Side-chain swaps in a minibinder against a Haliscomenobacter Aha1 family protein

A tryptophan on a surface loop marks this site, with the helices of a 71-residue minibinder gathered around it. The target is an Activator of Hsp90 ATPase 1 family protein from Haliscomenobacter. All structures and binding effects here are inferred by computation, not observed.

Target sequence: MKYPFVLKTSMEIAAPIEKVCATLTEPESVKILFWGSELVTTWEVGTPIAYRGEWEGVEFEDHGTVLAFDPPHLVKYNYWSSFAKDELADLPENYQTITYSFEPSESGTTVTIEQDNIRSAEVKEHSEQNWQHLLGAIKSMLEVPA

Starting binder: MTIKEKIIERYSEKQQKYLFKIADWMEEELPEEVALKLFDSIESFIENNRDYEDPSPFGSLYKLAKALDNN

Predicted complex (target, then binder):
């Protein structure tokens, strides 16, 4: 681990744990949440995971390795983005570990996101805000009253 | 206000081409009220990243949001 900051942020979603976990792990749901991005993975521990997309003919990719996969409770992978390649080489010390944790609650599911190797308190706070936006999108998808 | 009306009002013609594809896909796959809330989340993410230069962990999504904002 190169940088000292880590984040841990949570949201309550009034939906079954299996649906909440599936939203973050199934390519069709990820495509909706990540604006057409393609999740490419088998979810086998030790194998690659990638998020791919395209804008005006230019392809981009975030990738890493699956570290743990125990649905509907725990998902863990490490992560590096091709958008950082000019600042952070694709080397193990530049990867971040991302963890999704899901716990049943009285009203649904508590989702907790953890991320490490964050370079500053400012980046940590901004990343927490982005995770909350994503979790809020999941909440909007799954909490349909009728 | 519909998603497409929001896109026409708020984004350039270049951005509209991409966002209309997303809007069509969301409206086909989701109930209207859910699609509206999801699109609001997309706009919030774009706004949150407008003046920020460190996209982790959302590198690809951040780059796309910046591309949409710059036009």
């Amino acid at each position: 681990m190169k940088y000292p900051f880590v984040l841990k942020t949570s949201m309550e979603i009034a939906a079954p744990i299996e649906k909440v976990c599936a939203t973050l792990t199934e390519p069709e749901s990820v495509k909706i949440l990540f604006w057409g991005s393609e999740l490419v993975t088998t979810w086998e521990v030790g194998t690659p995971i990638a998020y791919r997309g395209e804008w005006e003919g230019v392809e981009f990719e975030d990738h890493g390795t699956v570290l743990a996969f125990d649905p509907p409770h725990l998902v863990k992978y490490n992560y590096w983005s091709s958008f950082a390649k000019d600042e952070l080489a694709d080397l193990p010390e530049n990867y971040q570990t991302i963890t999704y944790s899901f716990e049943p609650s009285e009203s649904g599911t508590t989702v907790t996101i953890e991320q490490d190797n964050i370079r500053s308190a400012e980046v940590k706070e901004h990343s927490e805000q982005n995770w909350q936006h994503l979790l809020g999108a999941i909440k909007s998808m799954l909490e349909v009253p009728a | 206000m519909t998603i497409k009306e929001k896109i026409i009002e708020r984004y350039s013609e270049k951005q509209q081409k991409y966002l209309f594809k997303i809007a069509d896909w969301m409206e086909e796959e989701l109930p209207e009220e859910v699609a509206l809330k999801l699109f609001d989340s997309i706009e919030s993410f774009i706004e949150n990243n407008r003046d920020y230069e460190d996209p982790s962990p959302f590198g690809s999504l951040y780059k796309l949001a910046k591309a949409l904002d710059n036009n």

The tryptophan is Trp35. Throughout, target residues take three-letter names and binder residues are spelled out. Each variant is built on the incumbent, the best design so far, and compared with it.

The first variant changes asparagine 49 to histidine, proline 57 to alanine and leucine 68 to asparagine. The original residues respectively hydrogen-bond to the target's Asn130, lie against Tyr79, Gln115 and Trp131, and touch Trp55. The combination is predicted to be unfavorable for binding. No reliable complex emerges, so the loss cannot be traced to one swap.

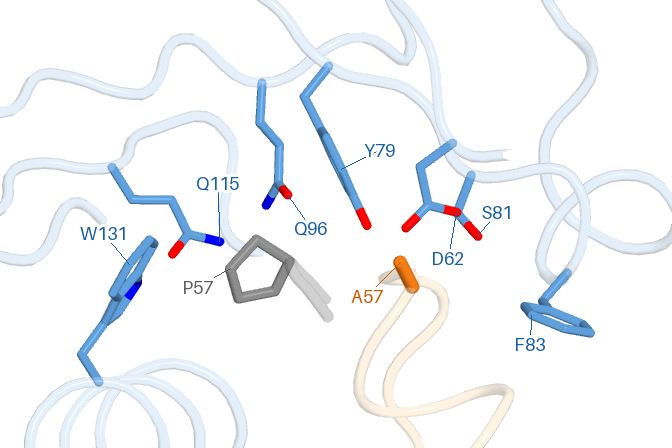
Proline 57 to alanine, overlaid on the earlier pose near Tyr79, Gln115 and Trp131, with the old side chain gray, the new one orange and target residues blue. Here and below, any dashes link polar atoms that lie close in one sampled model; a bond that most other predictions lack is treated as absent in the text.

Next come glutamate 33 to tyrosine, leucine 38 to lysine and phenylalanine 45 to histidine in the third helix, with alanine 65 to serine in the fourth. The leucine rests on Ala137 and the phenylalanine on Trp35 and Asn130, while the glutamate and alanine graze Val144 and Trp35. Judged against the incumbent, these swaps confer diminished predicted binding. The pose is uncertain, but polar groups may be costly on this largely nonpolar face.

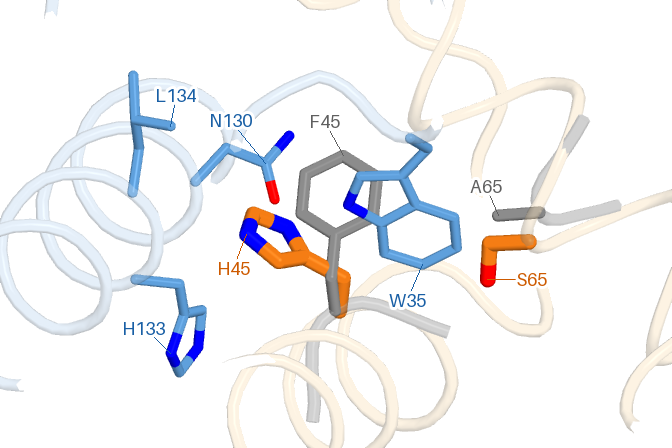
Phenylalanine 45 to histidine and alanine 65 to serine, with Trp35, Asn130 and Leu134.

Another variant takes glutamate 33 to isoleucine, leucine 38 to glutamine and leucine 68 to asparagine, at positions facing Val144, Ala137 and Trp55. This binder is expected to be on par with the incumbent, which stays. Glutamine still meets Ala137, and the other new residues make no lasting contact. An uncharged polar group seems tolerable at 38, and asparagine 68 alone probably does not explain the first result.

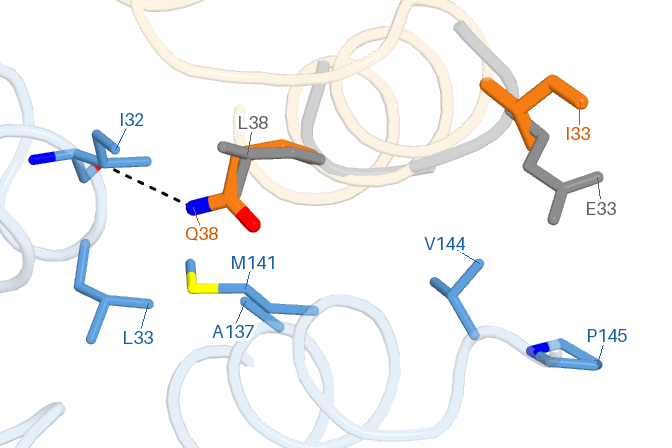
Leucine 38 to glutamine and glutamate 33 to isoleucine, near Ala137, Met141 and Val144.

In the loop before the fourth helix, the swaps are glutamate 53 to aspartate, aspartate 54 to glutamate and serine 56 to glycine. Position 53 has no steady partner, 54 touches Val123 and forms a salt bridge with Arg119, and 56 brushes Gln96. The set is predicted to be favorable for binding and becomes the incumbent. Aspartate 53 meets Phe83, glutamate 54 trades its salt bridge for hydrogen bonds to Ser127 and Asn130, and glycine 56 takes over proline 57's backbone bond to Tyr79. Glycine's flexibility may help the loop settle.

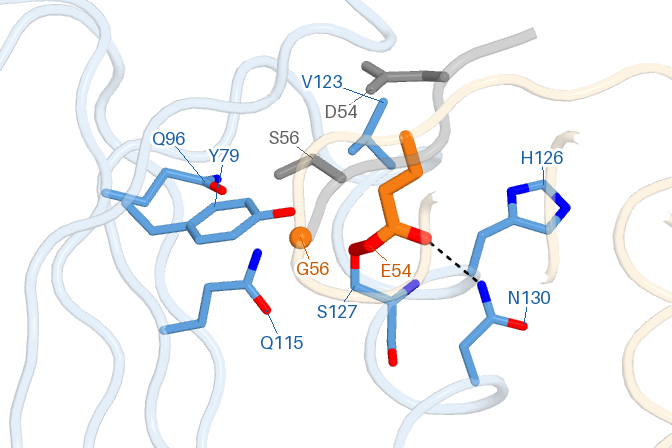
Aspartate 54 to glutamate and serine 56 to glycine, with Tyr79, Ser127 and Asn130.

The following variant combines tyrosine 18 to phenylalanine, leucine 30 to glutamate, tyrosine 52 to glycine and glycine 56 to serine. Tyrosine 18, in the second helix, contacts Trp55 and hydrogen-bonds to Glu56, and leucine 30 skims Ile32 and Met141. Tyrosine 52 covers Val123 and His126, and glycine 56 bonds to Tyr79. Relative to the incumbent, computed binding is diminished. There is no dependable pose, though losing a ring and a hydrogen-bonding hydroxyl could both matter.

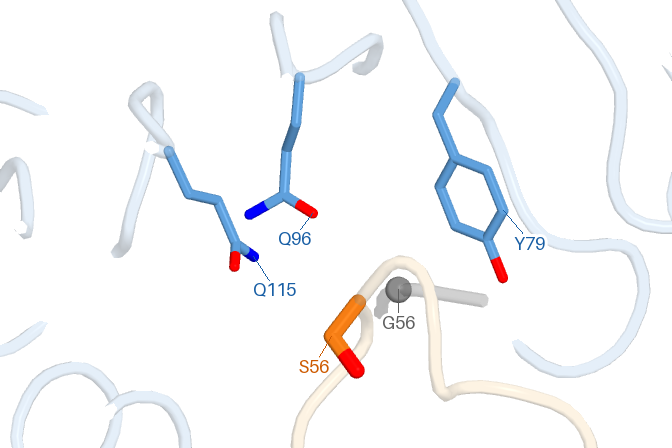
Glycine 56 to serine, beside Tyr79, Gln96 and Gln115.

Tyrosine 18 to threonine is then joined by proline 57 to alanine and lysine 66 to leucine. The tyrosine lies on Trp55 and Glu56, the proline nestles among Phe34, Tyr51, Tyr79 and Trp131, and the lysine has no regular partner. The modelled binder is likely looser. Threonine keeps the Trp55 contact and the bond to Glu56, and leucine 66 stays unengaged. Alanine gains a backbone bond to Tyr79 but packs only on Trp131, suggesting that proline fills this aromatic pocket better.

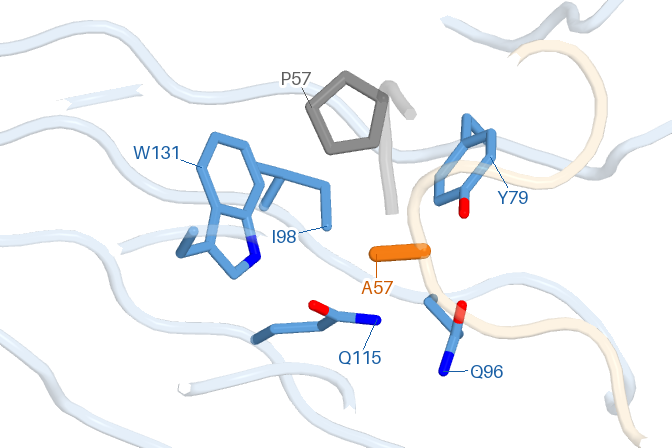
Proline 57 to alanine near Tyr79 and Trp131, with the old binder superposed on the new pose.

Serine 41 to glutamate, glycine 59 to alanine and lysine 63 to isoleucine are tried together. The serine touches Ala137, the glycine lightly meets Phe60, Asp62 and Phe83, and the lysine lies along Trp55, Phe60 and Phe83. The swaps are computed to be unfavorable for binding. Glutamate hydrogen-bonds to Ser140 and the Ala137 backbone, alanine makes only glancing contacts, and isoleucine keeps the lysine's partners. The cost may lie elsewhere, as tyrosine 18 loses Glu56 and binder glutamate 29 nears the like-charged Glu28.

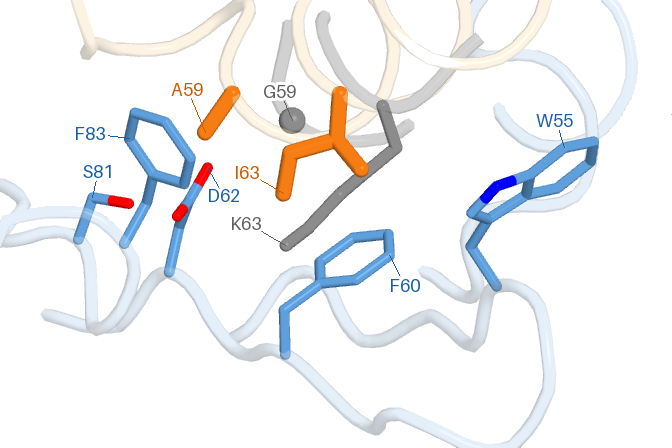
Lysine 63 to isoleucine and glycine 59 to alanine, with Trp55, Phe60 and Phe83.

The next swaps are leucine 38 to lysine, lysine 63 to arginine and lysine 66 to methionine. Leucine 38 sits on Ala137 and Met141, lysine 63 on Trp55, Phe60 and Phe83, and lysine 66 is free. Against the incumbent, they confer greatly diminished predicted binding. As with the earlier lysine 38, no trustworthy pose appears. Since glutamine was tolerated there, burying a charge is a plausible cause.

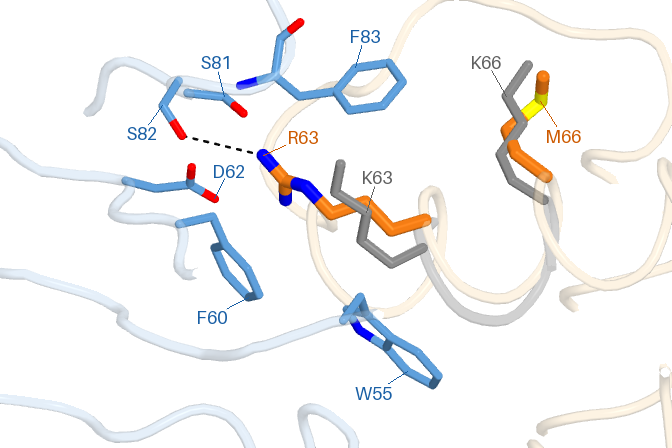
Lysine 63 to arginine and lysine 66 to methionine, near Trp55, Phe60 and Phe83.

Lysine 21 to arginine and tryptophan 25 to leucine alter the second helix, alongside tyrosine 52 to phenylalanine in the loop. The lysine has no stable contact, the tryptophan leans on Lys31 and Gly36, and the tyrosine on Val123 and His126. This binder is predicted to be much tighter and becomes the incumbent. Arginine forms a salt bridge with the target's Glu54, leucine fits against Lys31 and Ile32, and phenylalanine against Glu122 and His126. Binder lysine 14 also pairs with Glu56. Better charge matching along this acidic edge may contribute, though no swap is isolated.

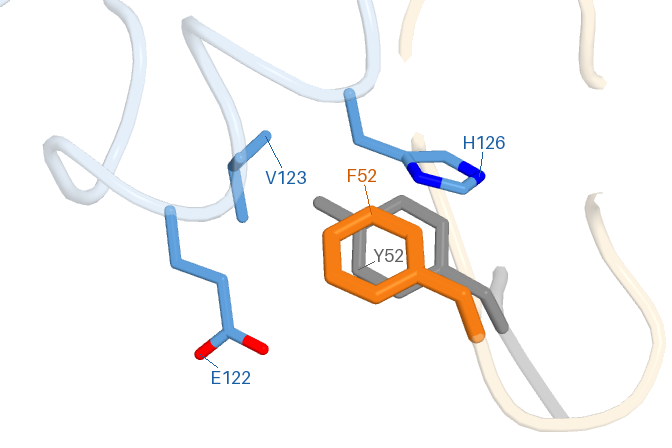
Tyrosine 52 to phenylalanine, with Glu122, Val123 and His126.

A conservative set follows: lysine 4 to arginine, serine 41 to threonine and leucine 68 to isoleucine. Lysine 4, in the first helix, does not engage the target, serine 41 grazes His133 and Ala137, and leucine 68 touches Trp35 and Trp55. The set is predicted to be strongly unfavorable for binding. Arginine remains free, threonine meets Ala137 and isoleucine keeps both tryptophans. Glutamine 15 loses Trp55, but the contacts hardly explain so large a drop.

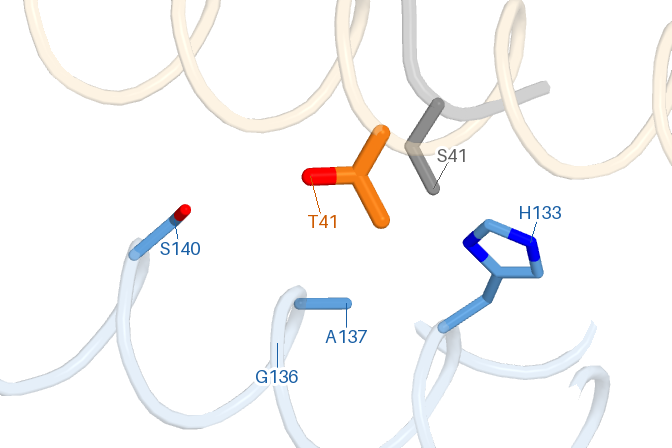
Serine 41 to threonine, near His133, Ala137 and Ser140.

Lysine 14 to glutamate comes with glycine 56 to serine, lysine 63 to arginine and lysine 66 to isoleucine. Lysine 14 pairs with Glu56, glycine 56 brushes Tyr79, lysine 63 rests on Phe60 and Phe83, and lysine 66 has no partner. Compared with the incumbent, modelled binding is sharply diminished. Glutamate 14 now faces Glu56, probably replacing attraction with repulsion. Arginine keeps only Phe83, serine grazes Asn130 and isoleucine finds no partner.

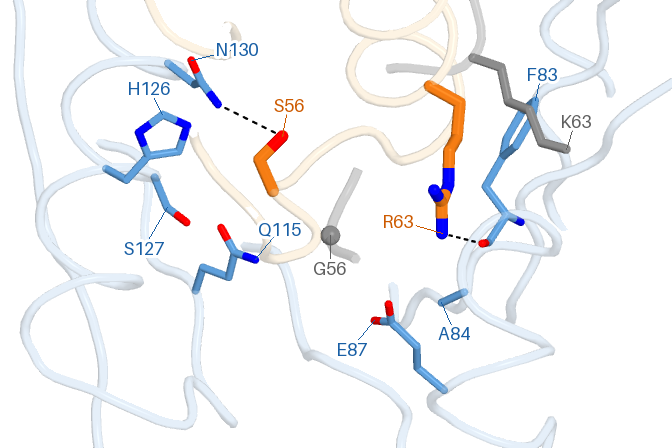
Lysine 63 to arginine and glycine 56 to serine, with Phe83 and Asn130.

Another variant changes glutamine 15 to lysine, proline 31 to histidine, glutamate 54 to leucine and phenylalanine 58 to tyrosine. The old residues touch Trp55, Val144 (faintly), Val123 and Trp131, respectively. The binder is expected to be far looser. Lysine and tyrosine keep their partners, but histidine has none and leucine leaves Val123. Arginine 21's salt bridge and phenylalanine 45's contact with Trp35 also vanish, so the damage may be distributed.

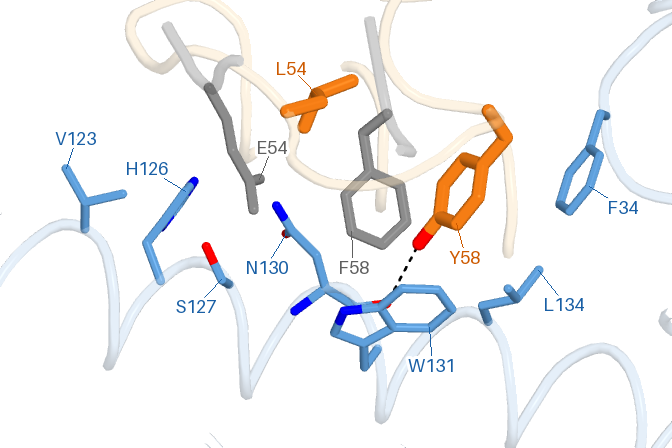
Phenylalanine 58 to tyrosine and glutamate 54 to leucine, near Val123, Asn130 and Trp131.

Around Trp35, the swaps are tyrosine 18 to arginine, isoleucine 22 to valine and isoleucine 42 to valine. The tyrosine bonds to the Trp35 backbone and lies on Trp55, while both isoleucines press on Trp35. The trio is computed to be highly unfavorable for binding. Arginine pairs with Glu56, but lysine 14 loses that partner. Valine 42 retains Trp35 whereas valine 22 scarcely reaches it, so thinner packing may add to the loss.

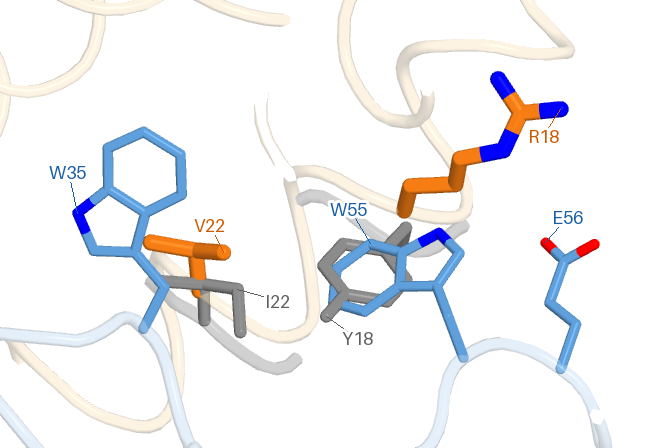
Tyrosine 18 to arginine and isoleucine 22 to valine near Trp35, Trp55 and Glu56, with the old binder superposed on the new pose.

Glutamine 15 to serine, isoleucine 22 to methionine, leucine 38 to tyrosine and glutamate 54 to lysine are combined next. Their predecessors contact, in order, Trp55, Trp35, Ala137 with Met141, and Val123. Judged against the incumbent, they confer much weaker predicted binding. Serine loses Trp55, and methionine spans Trp35 and Gly36. Tyrosine leaves Met141 and bonds to the backbone of Ile32 and Leu33. Its bulk may be awkward there, and lysine 54 is probably repelled by nearby Arg119.

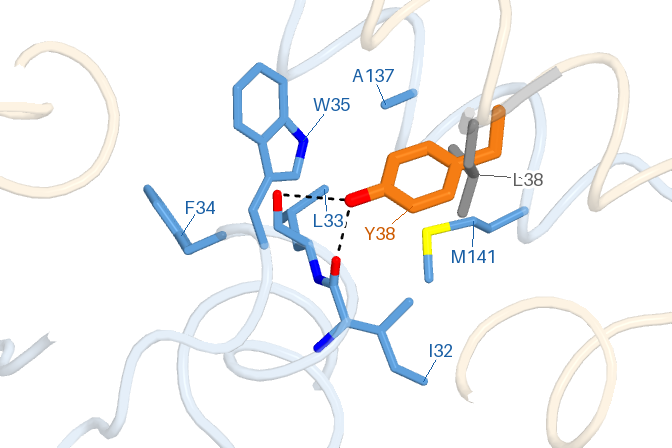
Leucine 38 to tyrosine, among Ile32, Leu33, Ala137 and Met141.

The next variant carries methionine 26 to phenylalanine, serine 41 to threonine, serine 60 to isoleucine and asparagine 71 to glutamine. Methionine 26 skims Ile32, serine 41 skims His133 and Ala137, and asparagine 71 is free. Serine 60, early in the fourth helix, touches Phe60 and hydrogen-bonds to Asp62. The binder is predicted to be tighter and becomes the incumbent. Isoleucine spreads over Tyr51, Arg52, Phe60, Glu61 and Asp62, keeping the backbone bond to Asp62, and phenylalanine settles on Ile32. Fuller packing plausibly explains the gain, since threonine and glutamine make little or no contact. Threonine 41 alone is thus unlikely to have caused the earlier drop.

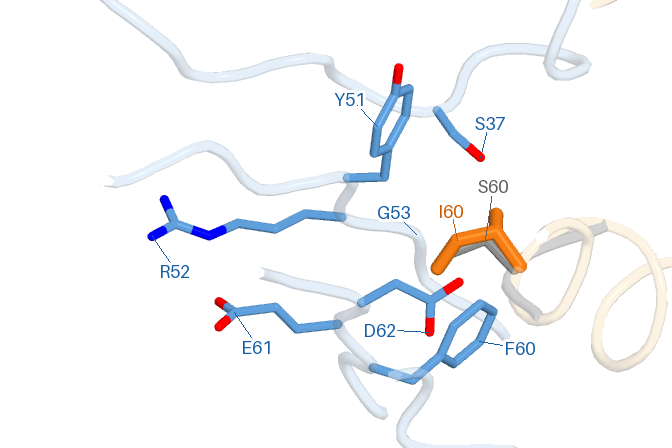
Serine 60 to isoleucine, with Tyr51, Arg52, Phe60, Glu61 and Asp62.

Glutamate 54 to aspartate is then combined with phenylalanine 58 to histidine and lysine 66 to phenylalanine. The glutamate touches Val123, the phenylalanine sits against Asn130, Trp131 and Leu134, and the lysine is unengaged. The combination is predicted to be markedly unfavorable for binding. Aspartate gains a salt bridge with Arg119, and phenylalanine 66 finds no partner. Histidine meets Phe34 and Trp131 and makes a backbone bond to Tyr79, but loses Leu134, while glycine 59 loses its own bond to Tyr79. A polar ring may suit this hydrophobic pocket poorly.

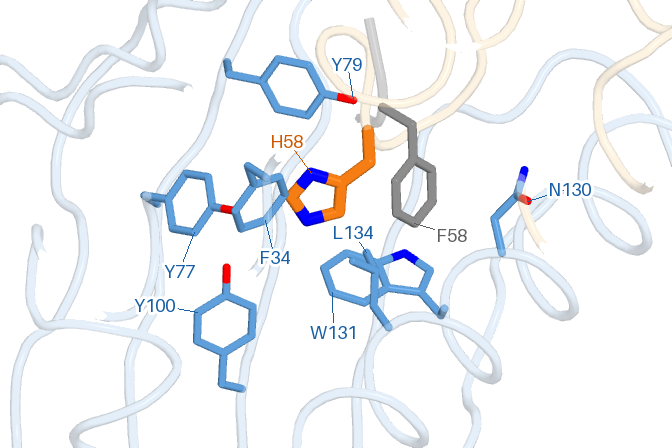
Phenylalanine 58 to histidine, among Phe34, Tyr79, Trp131 and Leu134.

The best design is therefore the variant that introduced isoleucine 60. It also carries arginine 21, leucine 25, phenylalanine 26, threonine 41, phenylalanine 52, aspartate 53, glutamate 54, glycine 56 and glutamine 71. It is predicted to bind far better than the start, with a confidently modelled interface.

Final binder: MTIKEKIIERYSEKQQKYLFRIADLFEEELPEEVALKLFDTIESFIENNRDFDEPGPFGILYKLAKALDNQ

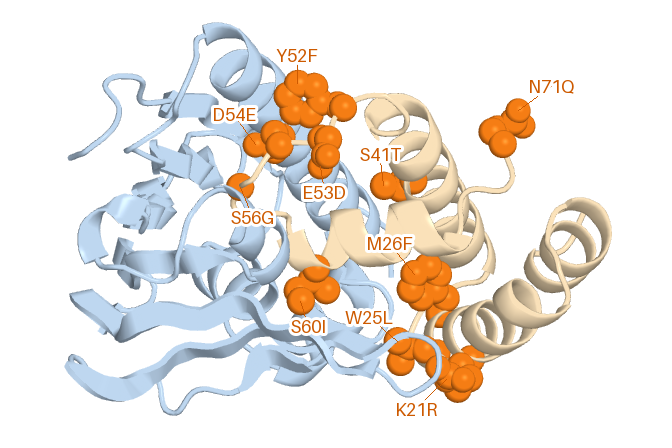
The final complex, with the target pale blue, the binder pale orange and side chains that differ from the start as orange spheres.

For this target, the predictions favor nonpolar side chains around Trp35, at binder positions 22, 42, 45, 61 and 64, with tyrosine 18 against Trp55. They favor leucine 25 and phenylalanine 26 on Ile32, an uncharged residue of moderate size at 38, and isoleucine 60 on the target's strands. Lysine 14 and arginine 21 complement the target's Glu56 and Glu54. The preferred loop has phenylalanine 52 on His126, glutamate 54, glycine 56, and proline 57 and phenylalanine 58 against Trp131.

The predictions disfavor like charges beside Glu56 or Arg119, lysine at 38, smaller side chains at 22 or 57, and more polar rings at 45 or 58. Hydrophobic residues at 66 find nothing to hold. Because the swaps were always made in groups, each of these preferences remains an inference.